Editing a nanobody against the toxin RelE

The target is the addiction module toxin RelE from Bacteroidota, possibly a single domain of it: MKKLFDISFEDDALEFIEKLEPKAAEKVFKILERAQHEQDPKFFSKLTKSIWEFRIKFFGQEYRLLAFWHTEVKSLVICTHGFEKKTQKTPPNEIKKAEERRKNILKEN

The binder is a nanobody that starts as: QVQLVESGGGLVQPGGSLRLSCAASGFTVSSAFMTWVRQAPGKGPEWIADINYHGETHRDDSTKGRFTISRDNAKNTLYLQMTSLKPEDTALYYCTAEPFTFAHLYDGLKYRGPGTQVTVSS

Here is the predicted structure of the unmutated complex.
């Protein structure tokens, strides 16, 4: 079954995954692969007008990888960074981080 | 067939409040990325707020917290609660919907309603 899109990882996204315990990292990659083959908002969906998120659940832990679609390269998603969603975490700060990186990568002012 | 119909606009004095409604049919509002947009005469469209597939909301900082987006899944309706209205808020307000697809990838289906006019004047 063909992939719906390719994923390019920024360094911070890879560093986040590398810091997870091996089984959690394995689940992250499994869910990313499912998102590439299934159009299901459970795995990957639009978070704001320009930022998308991968959603991973692992034994009560919730991980997010924020991403955006490349505007010039067809079917390419760029993953900016990841974080563990906790009750005390605020998504607005992570969204602002992803948006700033999106603008820099796409050279938008 | 997808349809969006806004209501609740009208003439209101400065400092007043309005709640706009966007009734949806042909899809479930909880399965769509939805926005409120306004457009004043002679100006480009201005994004106000959005709500995603998981019920999380975001809004434009320029309205300084005066406008709040929400939805009622049972009524299949999107709302915009507006408070402390100012003459500069005068515009046509409309909703948009992107039912869940990778809309960017597929030149996706984005629907909009005809809008409801809000006029803030003494």
């Amino acid at each position: 079954m063909k992939k719906l899109f390719d994923i390019s990882f920024e360094d911070d996204a890879l560093e986040f995954i590398e810091k997870l315990e091996p089984k959690a990292a394995e689940k992250v990659f499994k869910i990313l692969e499912r998102a590439q083959h299934e159009q299901d908002p459970k795995f990957f969906s639009k978070l704001t007008k320009s930022i998308w998120e991968f959603r991973i659940k692992f034994f009560g832990q919730e991980y997010r990888l924020l991403a955006f679609w490349h505007t010039e390269v067809k079917s390419l998603v760029i993953c900016t960074h990841g974080f563990e969603k906790k009750t005390q975490k605020t998504p607005p700060n992570e969204i602002k981080k992803a948006e700033e990186r999106r603008k820099n990568i796409l050279k938008e002012n | 067939q997808v349809q969006l119909v806004e209501s609740g606009g009208g003439l209101v004095q400065p400092g007043g409040s309005l709640r706009l409604s966007c009734a949806a049919s042909g899809f479930t509002v909880s399965s769509a990325f939805m926005t409120w947009v306004r457009q004043a005469p002679g100006k480009g469209p201005e994004w106000i707020a959005d709500i995603n597939y998981h019920g999380e909301t975001h809004r434009d900082d320029s309205t300084k917290g005066r406008f709040t987006i929400s939805r009622d899944n049972a009524k299949n309706t999107l709302y915009l609660q507006m408070t402390s209205l100012k003459p500069e808020d005068t515009a046509l307000y409309y909703c948009t919907a992107e039912p869940f697809t990778f809309a960017h990838l597929y030149d996706g289906l984005k629907y909009r309603g005809p809008g409801t006019q809000v006029t803030v004047s003494s």

The site spans target strand residues such as Ser45, Lys46, Trp52 and Arg55, loop residues such as Pro41, Leu47 and Thr90, and Ile95 in a helix. The nanobody meets it with its three binding loops, CDR1, CDR2 and CDR3. Numbering runs sequentially along each chain, and all edits are to the binder. Every structure and outcome here is computed, and none is measured.

What happens when Phe100→Trp enlarges a ring in CDR3?

Result: The edit is predicted to be harmful. Phe100 rests against target Gln39, Asp40, Pro41 and Ser45, but the variant cannot be placed reliably, so the cause is unclear. The start remains the running best.

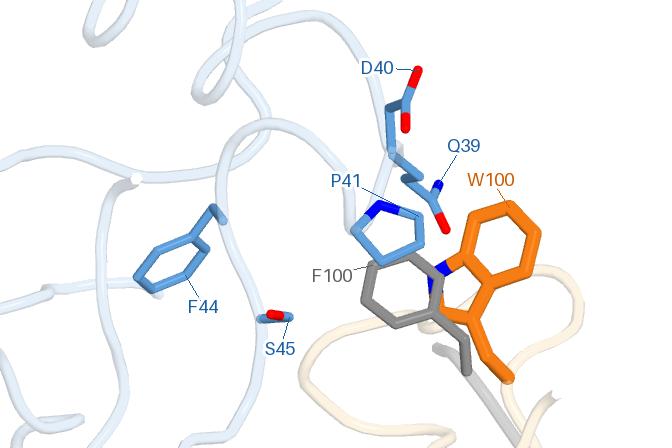
Phe100→Trp, with the old side chain in gray, the new one in orange, and target residues including Gln39, Pro41 and Ser45 in blue. Only one of the repeated predictions is pictured each time, with dashes for its possible hydrogen bonds; some don't hold up in repeat predictions, and the text doesn't count them.

How does His58→Phe/Leu105→His, in CDR2 and CDR3, fare?

Result: The pair is predicted to stabilize the complex and becomes the running best. Phe58 keeps histidine's neighbours, target Leu47, Thr48 and Ile95, and may suit this largely nonpolar patch better. His105 touches target Trp69 as leucine did. Binder Glu56 and Tyr106 also gain hydrogen bonds, to target Thr90 and His70 respectively. Neither edit can be credited alone.

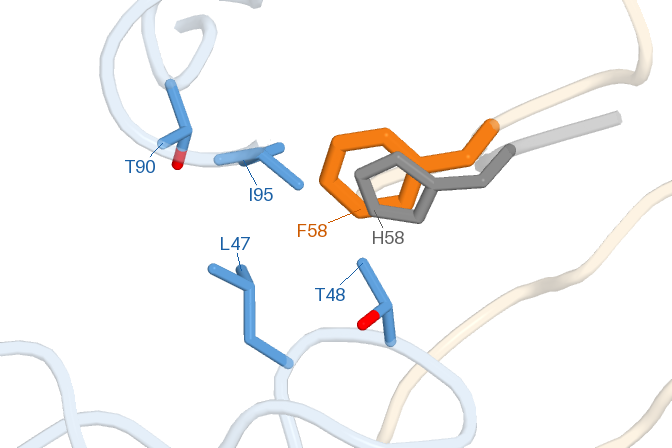
His58→Phe beside target Leu47, Thr48 and Ile95.

What does Phe33→Tyr/Thr101→Arg do in CDR1 and CDR3?

Result: This variant is predicted to destabilize the complex and is dropped. Tyr33 trades packing against target Lys49 for a hydrogen bond to its backbone, while Arg101, like threonine, only grazes the target. Binder Phe100 and Tyr106 lose contacts, which may outweigh the new bond.

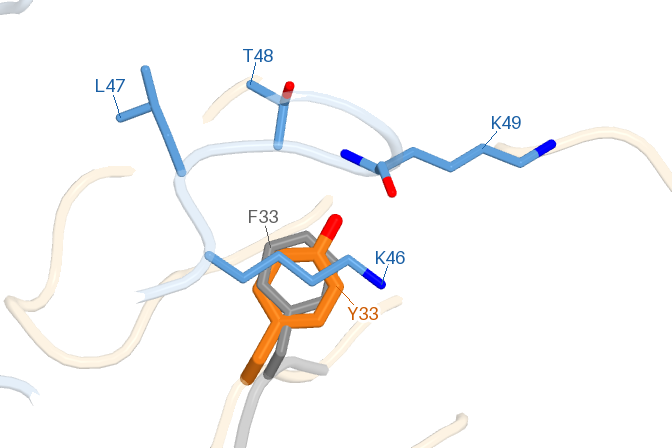
Phe33→Tyr with target Lys46, Thr48 and Lys49.

What if Tyr53→Val shrinks a CDR2 side chain?

Result: The edit is predicted to be helpful and joins the running best. Tyr53 lies against target Ser45 and Lys46, whereas valine only brushes target Pro41 and Ser45. Binder His105 and Tyr106 lose contacts too, so the contacts leave the gain unexplained.

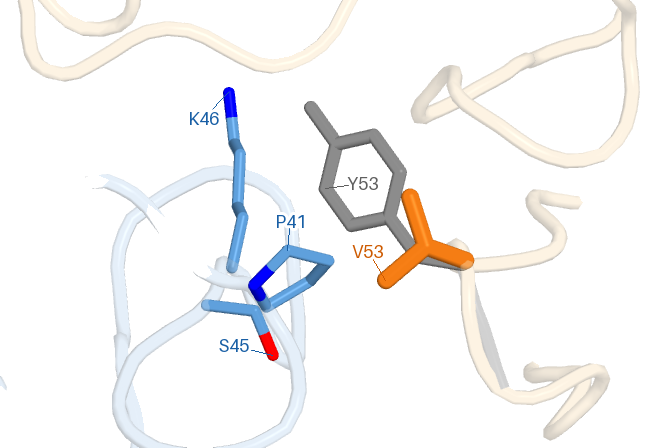
Tyr53→Val near target Pro41, Ser45 and Lys46.

How about His54→Tyr, next along CDR2?

Result: It is predicted to be very harmful, and His54 stays. Histidine hydrogen-bonds to target Ser45, Arg55 and the Pro41 backbone. Tyrosine packs there but keeps only the backbone bond, and binder Glu56 loses its bonds to target Thr90. The compact histidine ring probably positions its polar atoms better.

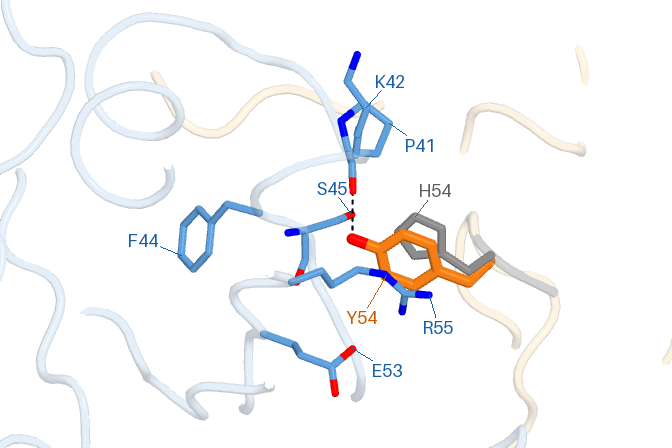
His54→Tyr among target Pro41, Ser45 and Arg55.

What follows from His54→Phe/His104→Ser?

Result: Strong destabilization is predicted, so neither edit is kept. Phe54 touches target Pro41 and Arg55, but its ring cannot supply histidine's hydrogen bonds. In CDR3, Ser104 gives up bonds to target Ser75 and the Leu4 backbone. Binder Glu56 again loses its bonds to target Thr90. Any of these losses could contribute.

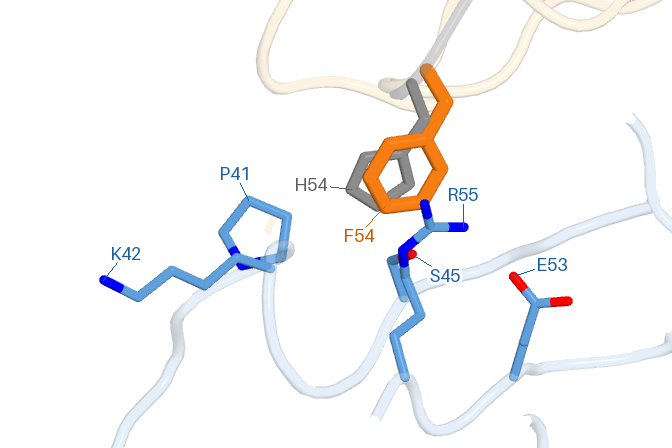
His54→Phe with target Pro41, Ser45 and Arg55.

What comes of Asp107→Trp in CDR3?

Result: The edit is predicted to be harmful and is set aside. It swaps a small acid for a bulky ring, but neither holds a steady contact with RelE, so the interface offers no explanation.

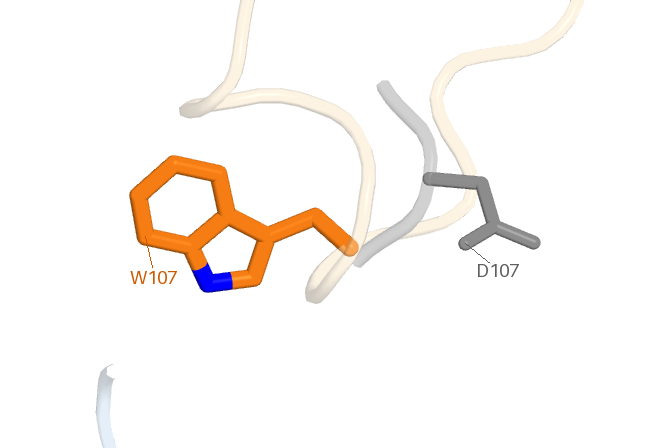
Asp107→Trp, with the old binder laid onto the new pose and no target residue near enough to draw.

How does Phe100→Trp behave in the present running best?

Result: This time it is predicted to be harmless, with no clear gain, so Phe100 stays. Tryptophan keeps target Gln39, Asp40 and Pro41 but loses Ser45, while binder His105 regains target Trp69. Tolerance of the larger ring seems to depend on the surrounding sequence.

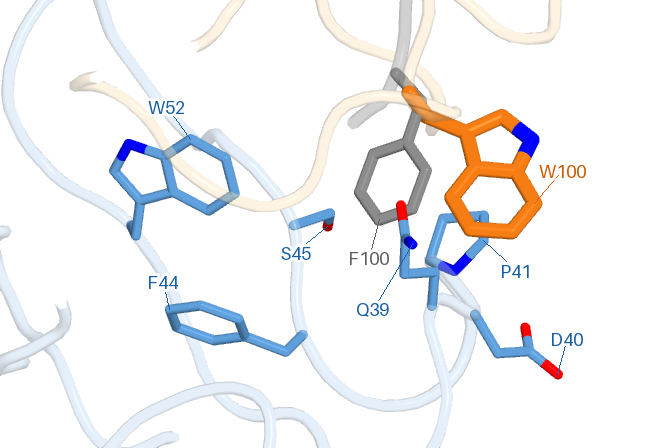
Phe100→Trp beside target Gln39, Asp40, Pro41 and Trp52.

What if Pro99→Ile/Phe102→Pro moves a proline along CDR3?

Result: Predicted to stabilize the complex, this variant becomes the running best. Position 99 has no steady contact before or after. Phe102 packs against target Leu4, Phe5, Gln39, Phe44 and Trp52 and bonds to Gln39 through its backbone, whereas Pro102 merely skims Gln39. Binder Phe100 shifts from target Gln39, Asp40 and Pro41 to Trp52. Proline restricts the backbone, so a reshaped loop may be responsible, though the contacts alone do not explain the gain.

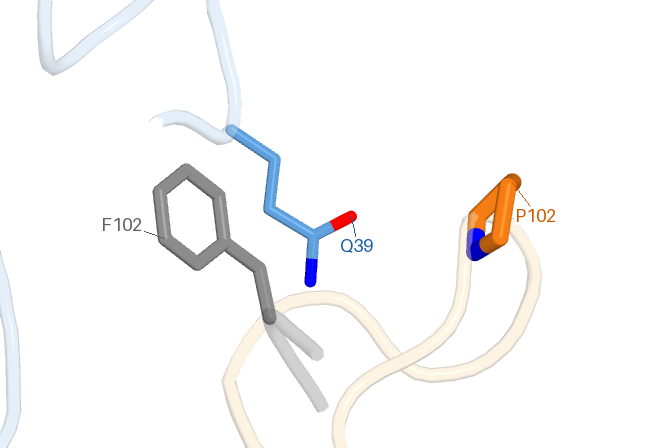
Phe102→Pro near target Gln39, with the old binder laid onto the new pose.

How does CDR2 respond to Val53→Pro/His54→Thr?

Result: The pair is predicted to be very harmful and is discarded. Position 53 stays marginal, now grazing target Lys46. Thr54 touches target Arg55 but makes none of histidine's hydrogen bonds. That loss fits the other His54 variants, although proline may also strain the loop.

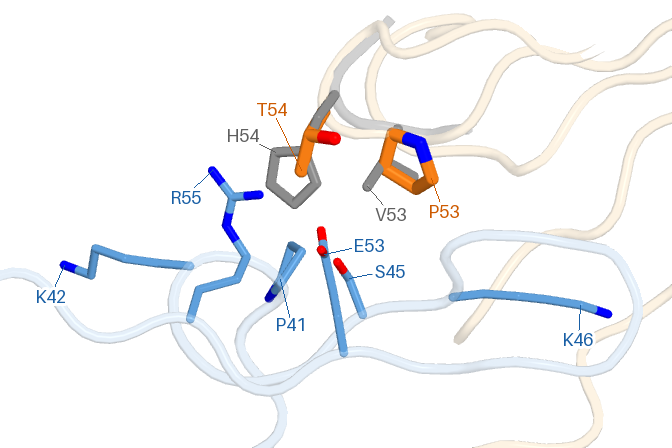
Val53→Pro/His54→Thr with target Pro41, Ser45, Lys46 and Arg55.

What is the effect of His105→Thr?

Result: It is predicted to be neutral, and the running best stands. Threonine packs against target Leu4 and Gln39, as histidine now does. A backbone hydrogen bond to target Gln39 disappears, apparently at little cost.

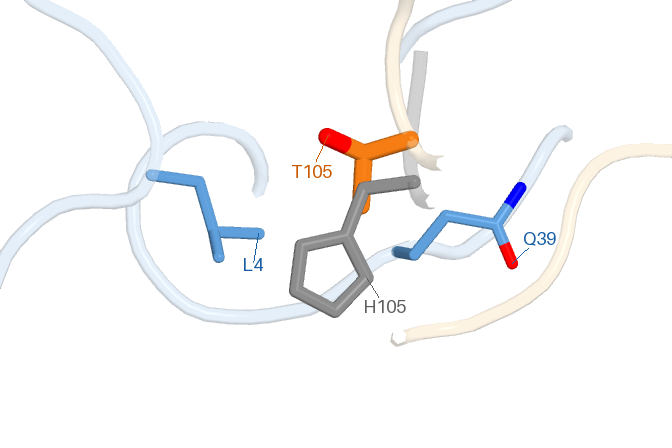
His105→Thr beside target Leu4 and Gln39.

What if Phe33→Glu puts an acid in CDR1?

Result: The complex is predicted to be greatly destabilized, so Phe33 stays. Its ring lies against target Lys46, Thr48 and Lys49, and the variant yields no trustworthy placement. Despite their positive tips, these lysines may mainly offer hydrocarbon stems for a ring to cover.

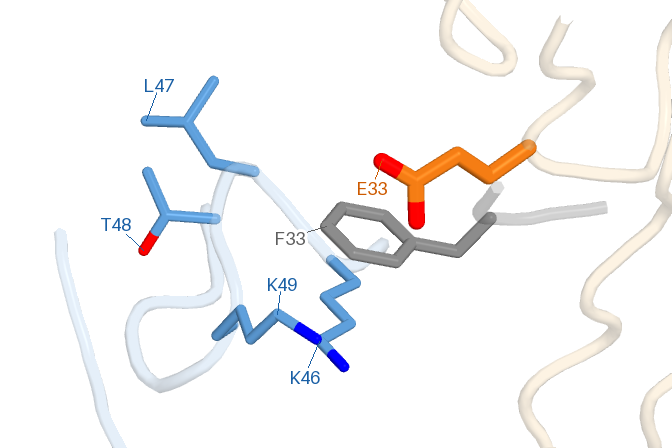
Phe33→Glu with target Lys46, Thr48 and Lys49.

How does Asn52→Phe fare in CDR2?

Result: This edit is predicted to be very harmful and is not kept. Asn52 hydrogen-bonds to the backbone of target Leu47. A phenyl ring cannot do so and may crowd the spot, though the variant's position is uncertain.

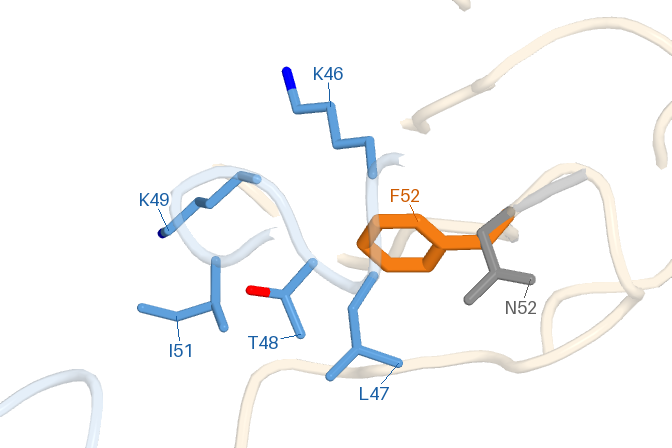
Asn52→Phe near target Lys46, Leu47 and Thr48, with the variant laid onto the earlier design's pose.

What about Glu56→Leu/His104→Tyr, in CDR2 and CDR3?

Result: The pair is predicted to destabilize the complex severely and is dropped. No dependable pose emerges. In the running best, Glu56 hydrogen-bonds to target Thr90 while His104 only brushes target Gln39, so losing the glutamate is the likelier cause, though it is not tested alone.

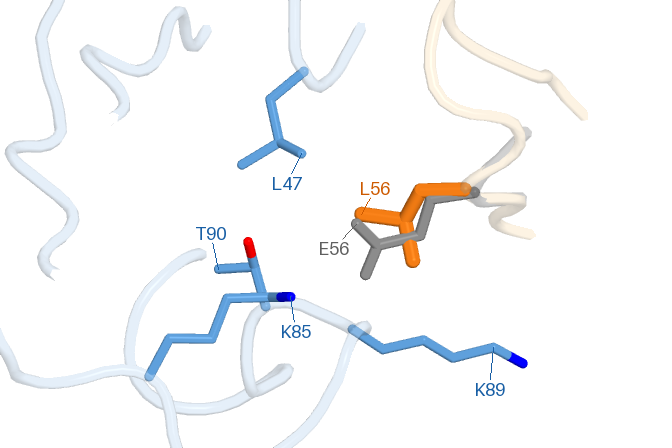
Glu56→Leu among target Lys85, Lys89 and Thr90.

What happens when His105→Leu restores the starting residue?

Result: The edit is predicted to be helpful and is carried forward. Leucine keeps target Leu4 and exchanges Gln39 for Trp69, plausibly a better match for a nonpolar side chain. Binder Phe33 loses its contact with target Lys49.

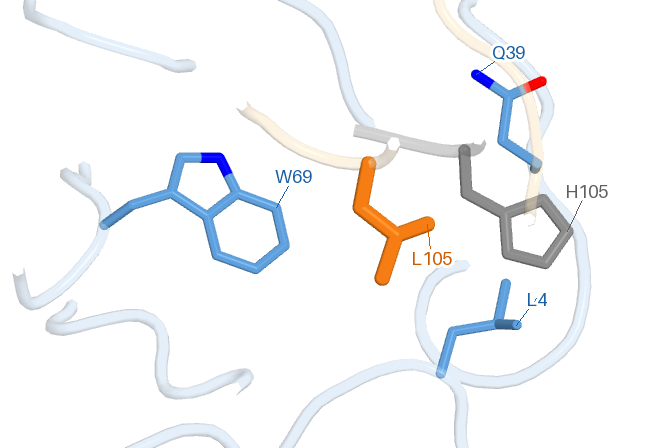
His105→Leu with target Leu4, Gln39 and Trp69.

What does Phe58→Leu do in CDR2?

Result: It is predicted to be harmful, so Phe58 remains. The ring spans target Leu47, Thr48 and Ile95, while leucine reaches only Thr48, suggesting that size matters here. Binder Glu56 also loses its bond to the backbone of target Thr90 and sits near the like-charged target Glu53.

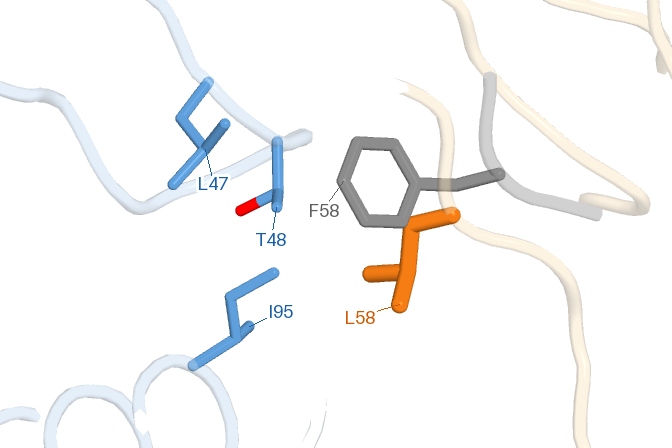
Phe58→Leu beside target Leu47, Thr48 and Ile95.

The overall best carries Tyr53→Val/His58→Phe/Pro99→Ile/Phe102→Pro. Its interface is modelled with confidence, and its complex is predicted to be far more stable than the starting one.

Its sequence is: QVQLVESGGGLVQPGGSLRLSCAASGFTVSSAFMTWVRQAPGKGPEWIADINVHGETFRDDSTKGRFTISRDNAKNTLYLQMTSLKPEDTALYYCTAEIFTPAHLYDGLKYRGPGTQVTVSS

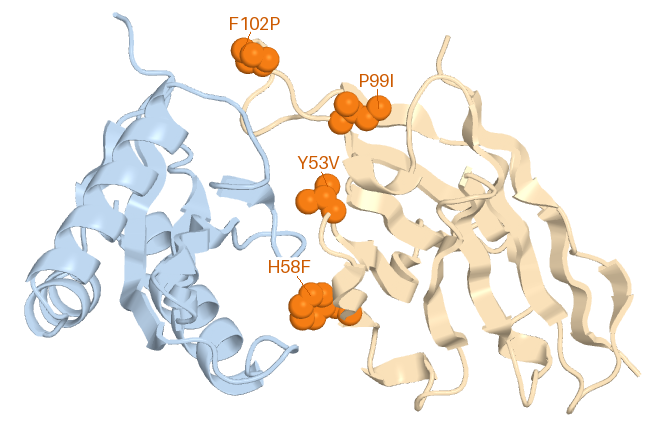
The final complex, with the target in pale blue, the binder in pale orange, and side chains that differ from the start as orange spheres.

The predictions favor a CDR2 with well-placed polar groups: Asn52 for the backbone of target Leu47, His54 for target Pro41, Ser45 and Arg55, and Glu56 for target Thr90. Around these they favor aromatic rings, with Phe33 over target Lys46 and Thr48 and Phe58 over target Leu47, Thr48 and Ile95. At binder position 53, the smaller valine is preferred to tyrosine.

In CDR3, the favored design combines Ile99 with Pro102, sets Phe100 against target Lys46 and Trp52, and places nonpolar Leu105 against target Leu4 and Trp69. Binder Glu98, never varied, forms a salt bridge with target Lys46. The predictions argue against replacing His54, an acid at 33, a bulky ring at 52 or 107, a smaller side chain at 58 and, less certainly, losing Glu56.